# Reading a Nanobody Interface with a Ureibacillus Transporter

The target is a transporter from Ureibacillus, or possibly one domain of it: MTPPTTPPPSFTPQLSSFQGTQEFSRRSGGRGIGRCLFRNTFVWLTNGNSFWFYPMFALGNSIIGYRWRGNRGWVYDVLNRNRIAFFQCY

The starting binder is a nanobody of 120 residues: QVQLVESGGGMVQPGGSLRLSCAASGFTFSDYYMSWVRRAPGKGPEWVSSISGSSGTTLYADSVKGRFTISRDNAKNTLYLQMNSLKPEDTALYYCAKASLDLPYWIEDWGQGTQVTVSS

The predicted pose of the binder on its target:
């Protein structure tokens, strides 16, 4: 399993742009993130952290992929679906 | 009850070949994407390959493209992985995986795995 060869988009999505929409309810709690496989995905965690992620697959509640760490590039990471507040893939 | 039973693992020298099988039961096999996932010693899970219910779409991790071939036989409820040109870095426990009904890439069921060891 290899990371993407390019960095994520240079913009930072704003969570406020999605709050109050039907889409927000549909995607909260990581619901539907499987549609974002192999796509740049901006993730907001329930603890307030947010970042670009590149999901490769989901195994149970584990979302496996790469997290963008800026100068470190894409770094292997596993997210817990239950800790995802919202996501948007591009 | 979903059951997935992998077989066909073993020890092989670099450059060798193995064919993995997965016997599936407890669900309508042909409706689901099926996948192979592997876990190398001391590492997290790594997706290897997926195939659609109709076999019309196959996907491979870059590390296995051109060496591995996923296939399925829906009449026998069996998933296969043909592994050629094996390398030491392919050493792992290989799992057969079924996606959930509601999330095609959300894996809810997997087997106990079959060990593949590539060493000289």
């Amino acid at each position: 399993m290899t990371p993407p060869t390019t960095p994520p988009p240079s913009f930072t999505p704003q969570l406020s742009s999605f709050q109050g929409t039907q889409e927000f309810s549909r995607r909260s709690g990581g619901r539907g993130i499987g549609r974002c496989l192999f796509r740049n995905t901006f993730v907001w965690l329930t603890n307030g952290n947010s970042f670009w992620f590149y999901p490769m697959f989901a195994l149970g509640n584990s979302i496996i992929g790469y997290r963008w760490r800026g100068n470190r590039g894409w770094v292997y990471d596993v997210l817990n679906r239950n800790r995802i507040a919202f996501f948007q893939c591009y | 009850q979903v059951q997935l039973v992998e077989s066909g693992g073993g020890m092989v020298q670099p450059g060798g070949s193995l064919r993995l099988s997965c016997a599936a039961s407890g669900f309508t096999f042909s409706d689901y994407y099926m996948s192979w996932v592997r876990r190398a010693p001391g590492k997290g899970p790594e997706w290897v390959s997926s195939i659609s219910g109709s076999s019309g779409t196959t996907l491979y991790a870059d590390s296995v493209k051109g060496r591995f071939t996923i296939s399925r036989d829906n009449a026998k409820n069996t998933l296969y992985l043909q592994m050629n040109s094996l390398k030491p870095e392919d050493t792992a426990l290989y799992y057969c995986a079924k996606a959930s009904l509601d999330l095609p890439y959300w894996i809810e069921d997997w087997g106990q795995g079959t060990q593949v060891t590539v060493s000289s």

Residues are numbered sequentially along each chain, with no antibody numbering scheme. All structures and binding effects here are computed estimates that experiments would have to confirm.

The site centres on a target strand running from Met56 to Leu59. The binder's CDR3 loop pairs with it through backbone hydrogen bonds, from Tyr105 to target Ala58 and from Ile107 to target Ala58 and Gly60. Between those two binder residues, Trp106 rests against target Ile33, Ala58 and Ile63.

The binder's framework takes part too. Its Val37 and Trp47 cover target Phe57, while its Pro45 and Trp110 meet target Leu59. Its Glu46 and Asp62 form hydrogen bonds with target Met1 and Thr2, respectively.

Each round makes one mutation in the parent, meaning the best binder so far.

## CDR3 along the target strand

How does the Ile107 to Arg variant compare with the parent in affinity? It is predicted to fall far short. Besides its backbone bonds, Ile107 lays its side chain on target Leu59, whereas the arginine variant cannot be placed reliably on the target. A long, charged side chain probably suits this hydrophobic spot poorly.

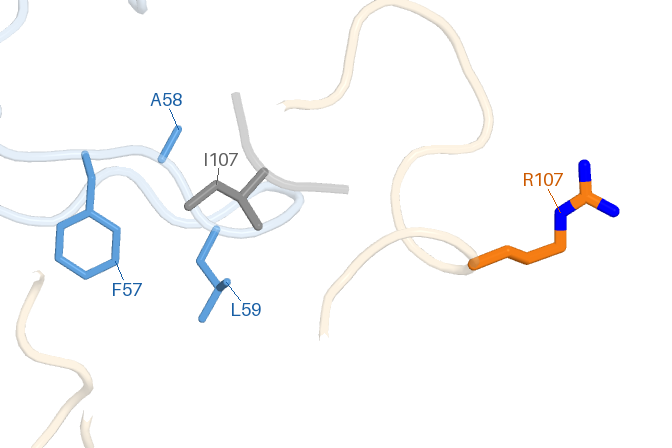
Ile107 to Arg is overlaid on the parent's pose, with the old side chain in gray, the new one in orange, and target Phe57, Ala58 and Leu59 in blue. Dashes in these pictures mark polar contacts in a single prediction; the text follows the consensus of the predictions, so the two can differ.

Does the Trp106 to Asn variant lose affinity? Yes, the predicted loss is large. Tryptophan's broad ring covers target Ile33, Ala58 and Ile63, and with asparagine no dependable arrangement emerges. A small polar amide is presumably a poor substitute against these nonpolar groups.

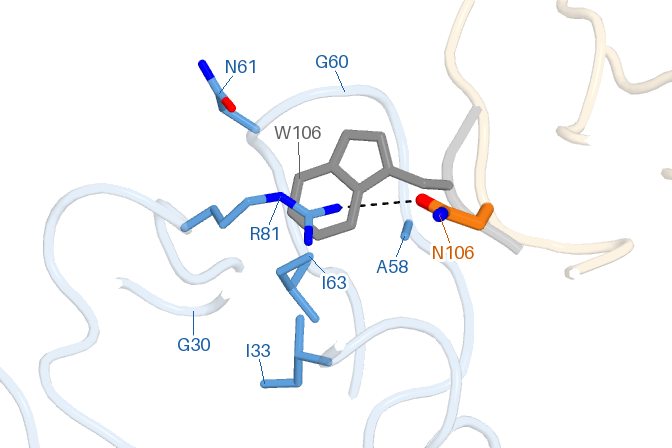
Trp106 to Asn is shown with target Ile33, Ala58, Ile63 and nearby residues.

Does Tyr105 to Phe bring about stronger binding? No, predicted binding weakens. Tyr105 bonds to target Ala58 through its backbone, which phenylalanine could also do, yet the variant's position is uncertain. Only a hydroxyl is removed, and the contacts do not explain why it matters.

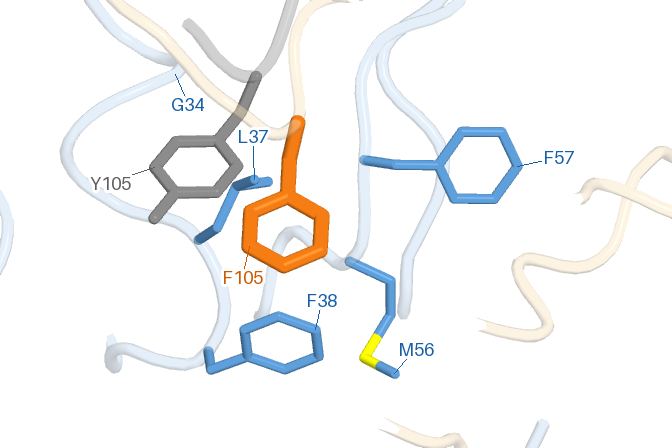
Tyr105 to Phe is overlaid on the parent's pose near target Leu37, Phe38, Met56 and Phe57.

How does Ile107 to Val affect the favourability of binding? It goes down in the prediction. Valine keeps isoleucine's branched, hydrophobic character but is one carbon smaller. It may reach target Leu59 less well, although the modelled complex is too uncertain to show this.

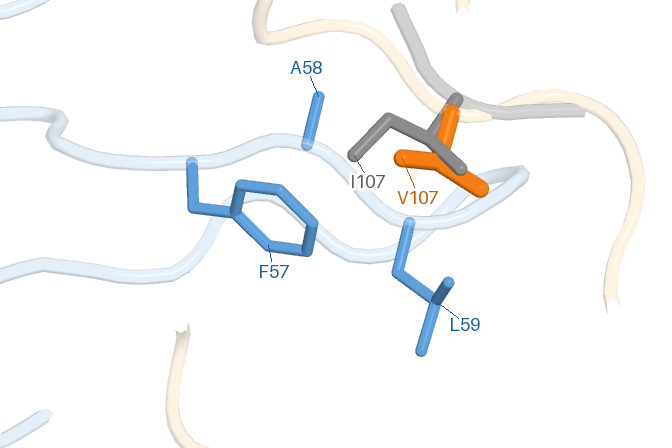
Ile107 to Val is shown beside target Phe57, Ala58 and Leu59.

## The middle of CDR3 and its flanks

Suppose we change Glu108 to Asp: is that an upgrade? No, computed binding is about the same, and the parent stays. Neither residue holds a steady contact with the target, so shortening the side chain while keeping its charge seems to disturb little.

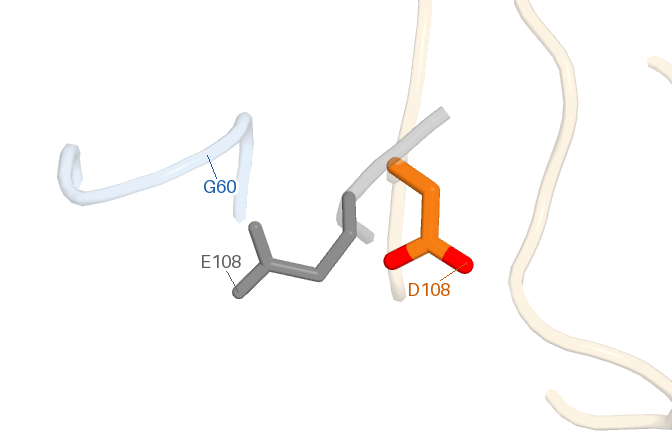
Glu108 to Asp is shown with target Gly60.

Is the Trp106 to Leu variant a weaker or stronger partner? Weaker, the prediction suggests. Tryptophan's packing on target Ile33, Ala58 and Ile63 gives way to a complex with no clear geometry. Hydrophobicity alone is apparently not enough at this position.

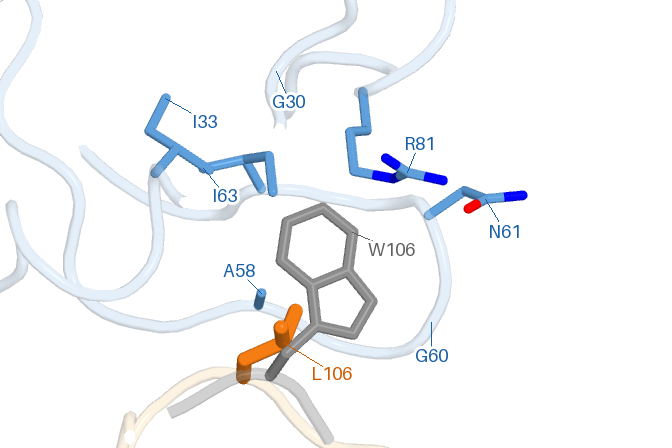
Trp106 to Leu is overlaid on the parent's pose near target Ile33, Ala58 and Ile63.

Where does Leu103 to Asp stand against the parent? It falls short in predicted affinity. Leu103 has no lasting target contact, and the aspartate variant cannot be positioned with confidence, so no lost interaction explains the result. A negative charge may be unwelcome here, or it may alter the loop's shape.

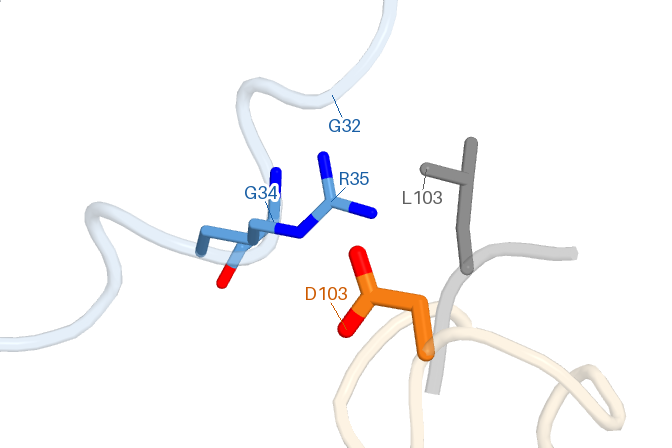
Leu103 to Asp is shown with target Gly32, Gly34 and Arg35.

Does Trp106 to Ser cost affinity? Yes, predicted affinity is lost. Serine is small and polar, with little surface to offer target Ile33 and Ile63 in place of the ring. Lost packing is a plausible cause, though how this variant sits remains unresolved.

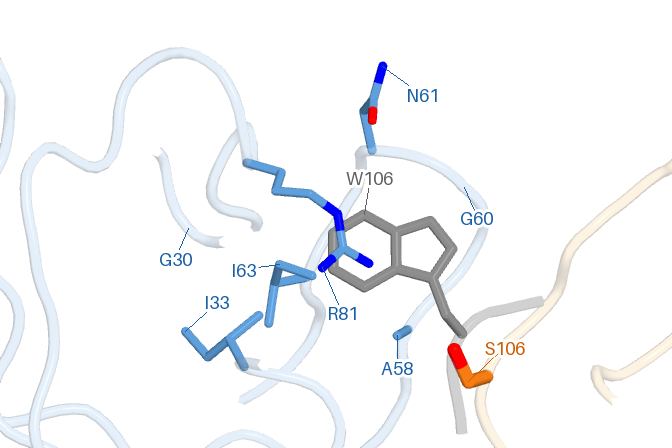
Trp106 to Ser is shown with target Ile33, Ala58, Ile63 and their neighbours.

Does Leu103 to Phe strengthen binding? No, modelled binding roughly matches the parent's. Phenylalanine settles against target Leu37, where leucine has no steady partner. A new contact need not bring a net gain, and the mutation is left behind.

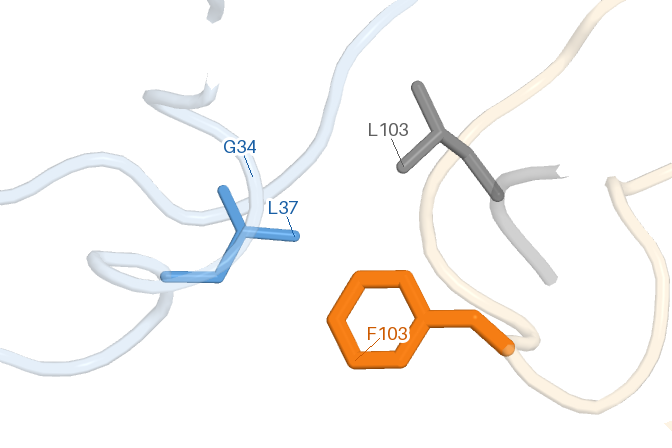
Leu103 to Phe is shown near target Gly34 and Leu37, with the parent overlaid on the variant's pose.

What does Trp106 to Ile do to the favourability of binding? It goes up in the prediction, and this variant becomes the parent. Ile106 leans on target Leu37 instead of tryptophan's partners, Ile33, Ala58 and Ile63. Since leucine is the same size and fares worse than tryptophan, shape probably matters. Isoleucine branches next to the backbone, a feature that favours extended conformations and may support the strand pairing on either side.

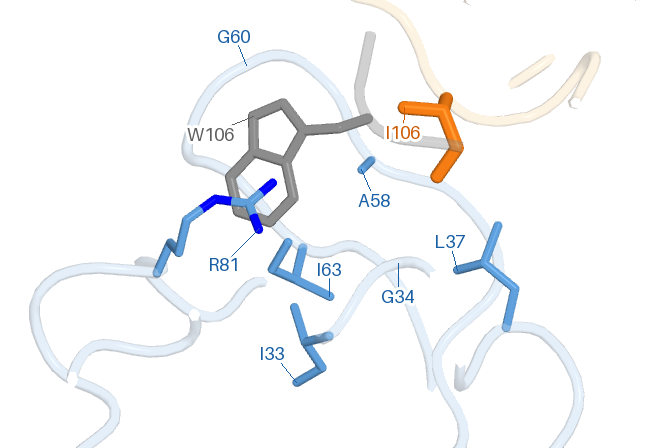
Trp106 to Ile is shown with target Ile33, Leu37, Ala58 and Ile63.

Suppose we now change Ile107 to Gly: is that an upgrade? No, it is a large predicted downgrade. Isoleucine packs against target Leu59 and bonds to target Ala58 and Gly60, while the glycine variant finds no convincing placement. Removing the side chain takes away packing surface and may also loosen the backbone that makes those bonds.

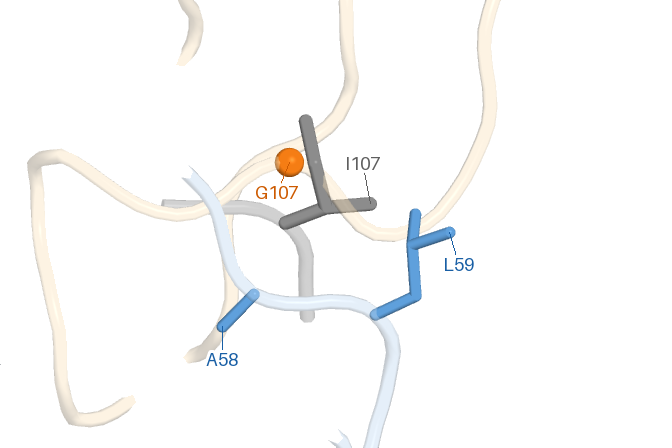
Ile107 to Gly is shown beside target Ala58 and Leu59.

## From the base of CDR3 to its contact face

Does Ala99 to Ser make a weaker or stronger partner? Stronger, by the computed estimate, so Ser99 joins Ile106 in the parent. Neither alanine nor serine steadily touches the target, and elsewhere binder Pro45 loses its packing with target Ile64. These contacts do not explain the gain, though the new hydroxyl might help organise the base of the loop.

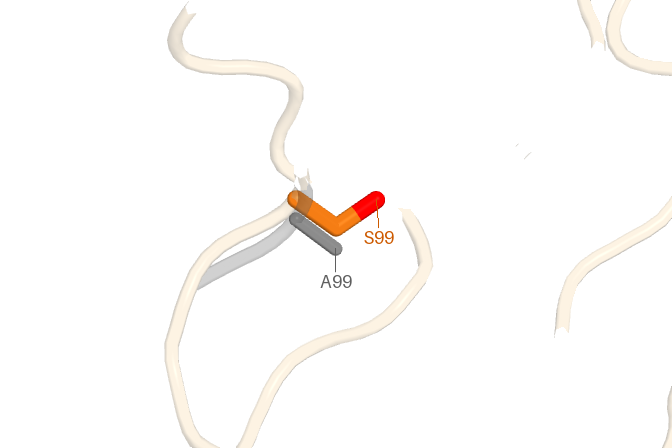
Ala99 to Ser is shown, with no target residue close enough to be drawn.

How does Ile106 to Glu compare with this parent? Its predicted affinity falls far below. Glutamate forms a salt bridge with target Arg81 but gives up the packing on target Leu37. A charged group pays a price for shedding water at an interface, and the bridge probably cannot repay both that and the lost hydrophobic contact.

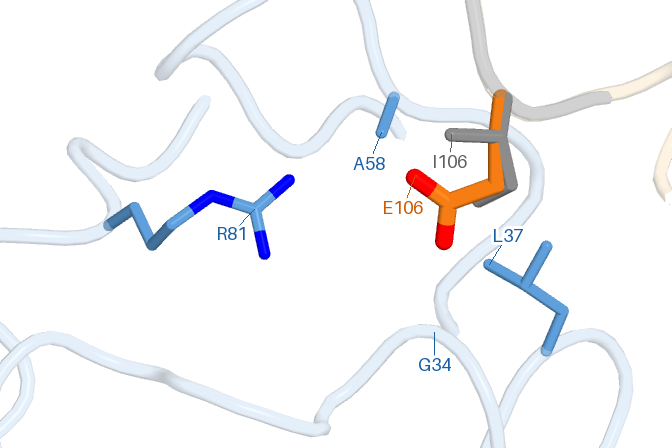
Ile106 to Glu is shown with target Gly34, Leu37, Ala58 and Arg81.

Does the Leu101 to Glu variant lose affinity? No, predicted affinity is about preserved, and the parent keeps its leucine. Neither side chain engages the target consistently, which may be why a charge that is so costly at position 106 is tolerated here.

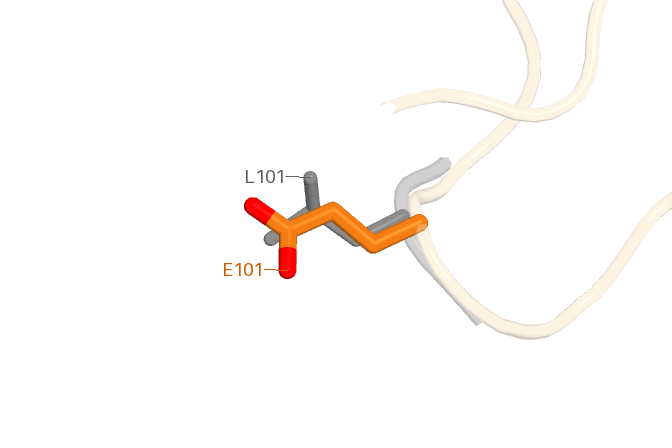
Leu101 to Glu is shown, with no target residue near enough to appear.

Does Ile107 to Gln give stronger binding? No, it is expected to bind about as well as the parent, which keeps Ile107. Glutamine preserves the backbone bonds to target Ala58 and Gly60 and the packing on target Ala58 and Leu59. Its uncharged side chain may have enough hydrocarbon length to stand in for isoleucine, even with a polar tip.

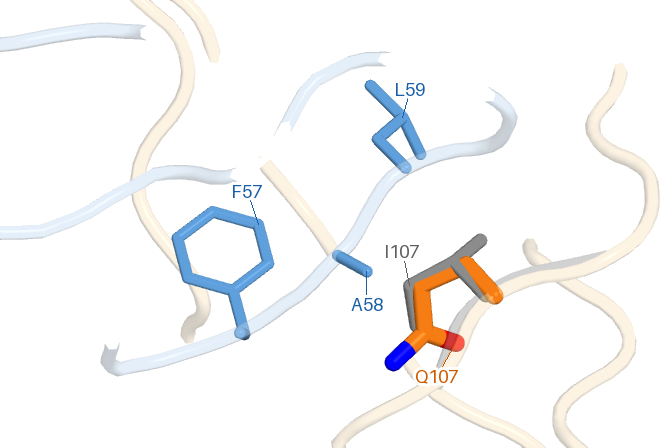
Ile107 to Gln is shown beside target Phe57, Ala58 and Leu59.

How is the favourability of binding affected by Leu103 to Asn? It is predicted to rise, and the mutation is kept. Leucine makes no steady contact and asparagine only grazes target Leu37, which hardly explains the gain. An effect on loop shape is possible. The contrast with the similarly sized aspartate hints that neutrality matters, although the two arise in different parents.

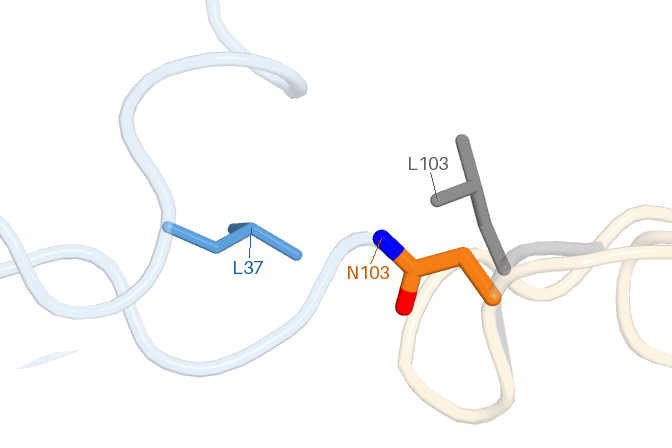
Leu103 to Asn is shown with target Leu37.

## The interface as a whole

The best design carries Ala99 to Ser, Leu103 to Asn and Trp106 to Ile: QVQLVESGGGMVQPGGSLRLSCAASGFTFSDYYMSWVRRAPGKGPEWVSSISGSSGTTLYADSVKGRFTISRDNAKNTLYLQMNSLKPEDTALYYCAKSSLDNPYIIEDWGQGTQVTVSS

It is predicted to bind far better than the starting nanobody, and its interface is modelled with moderate confidence.

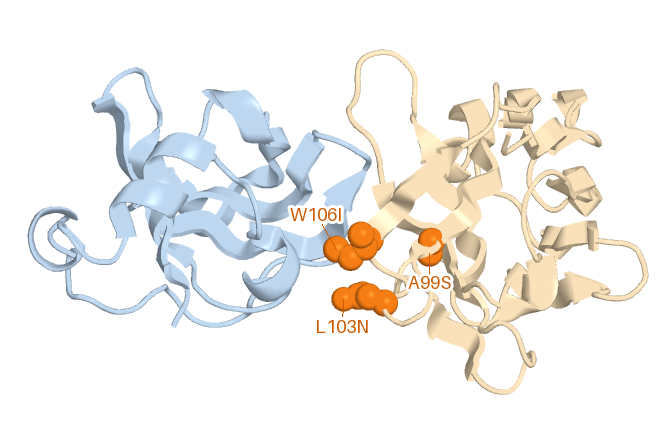
The whole final complex shows the target in pale blue and the binder in pale orange, with side chains that differ from the start as orange spheres.

So what does this target want from a binder? The predictions favour backbone pairing with target Ala58 and Gly60, surrounded by hydrophobic packing. From the binder's framework, Val37, Pro45 and Trp47 gather around target Phe57, and Trp110 covers target Leu59 and Gly60. Pro45 also meets target Leu59, touches target Ile64 again, and accepts a backbone hydrogen bond from target Tyr76. No round mutates these framework residues, so their value is inferred from contacts alone. The starting bonds to target Met1 and Thr2 are absent from the final interface.

Within CDR3, binder positions 105 to 107 carry the contact. At 105 the predictions prefer tyrosine to phenylalanine, and its ring ends up against target Phe38 and Phe57. At 106 they favour isoleucine, compact and branched near the backbone, against target Leu37. At 107 they favour an uncharged side chain long enough to reach target Leu59, whether isoleucine or glutamine. Away from the main contacts, they favour the small, neutral, polar Ser99 and Asn103, while positions 101 and 108 tolerate the mutations tried.

The predictions argue against arginine, glycine or the shorter valine at 107, and against aspartate at 103. At 106 they disfavour leucine, small polar side chains and glutamate, even when it can make a salt bridge.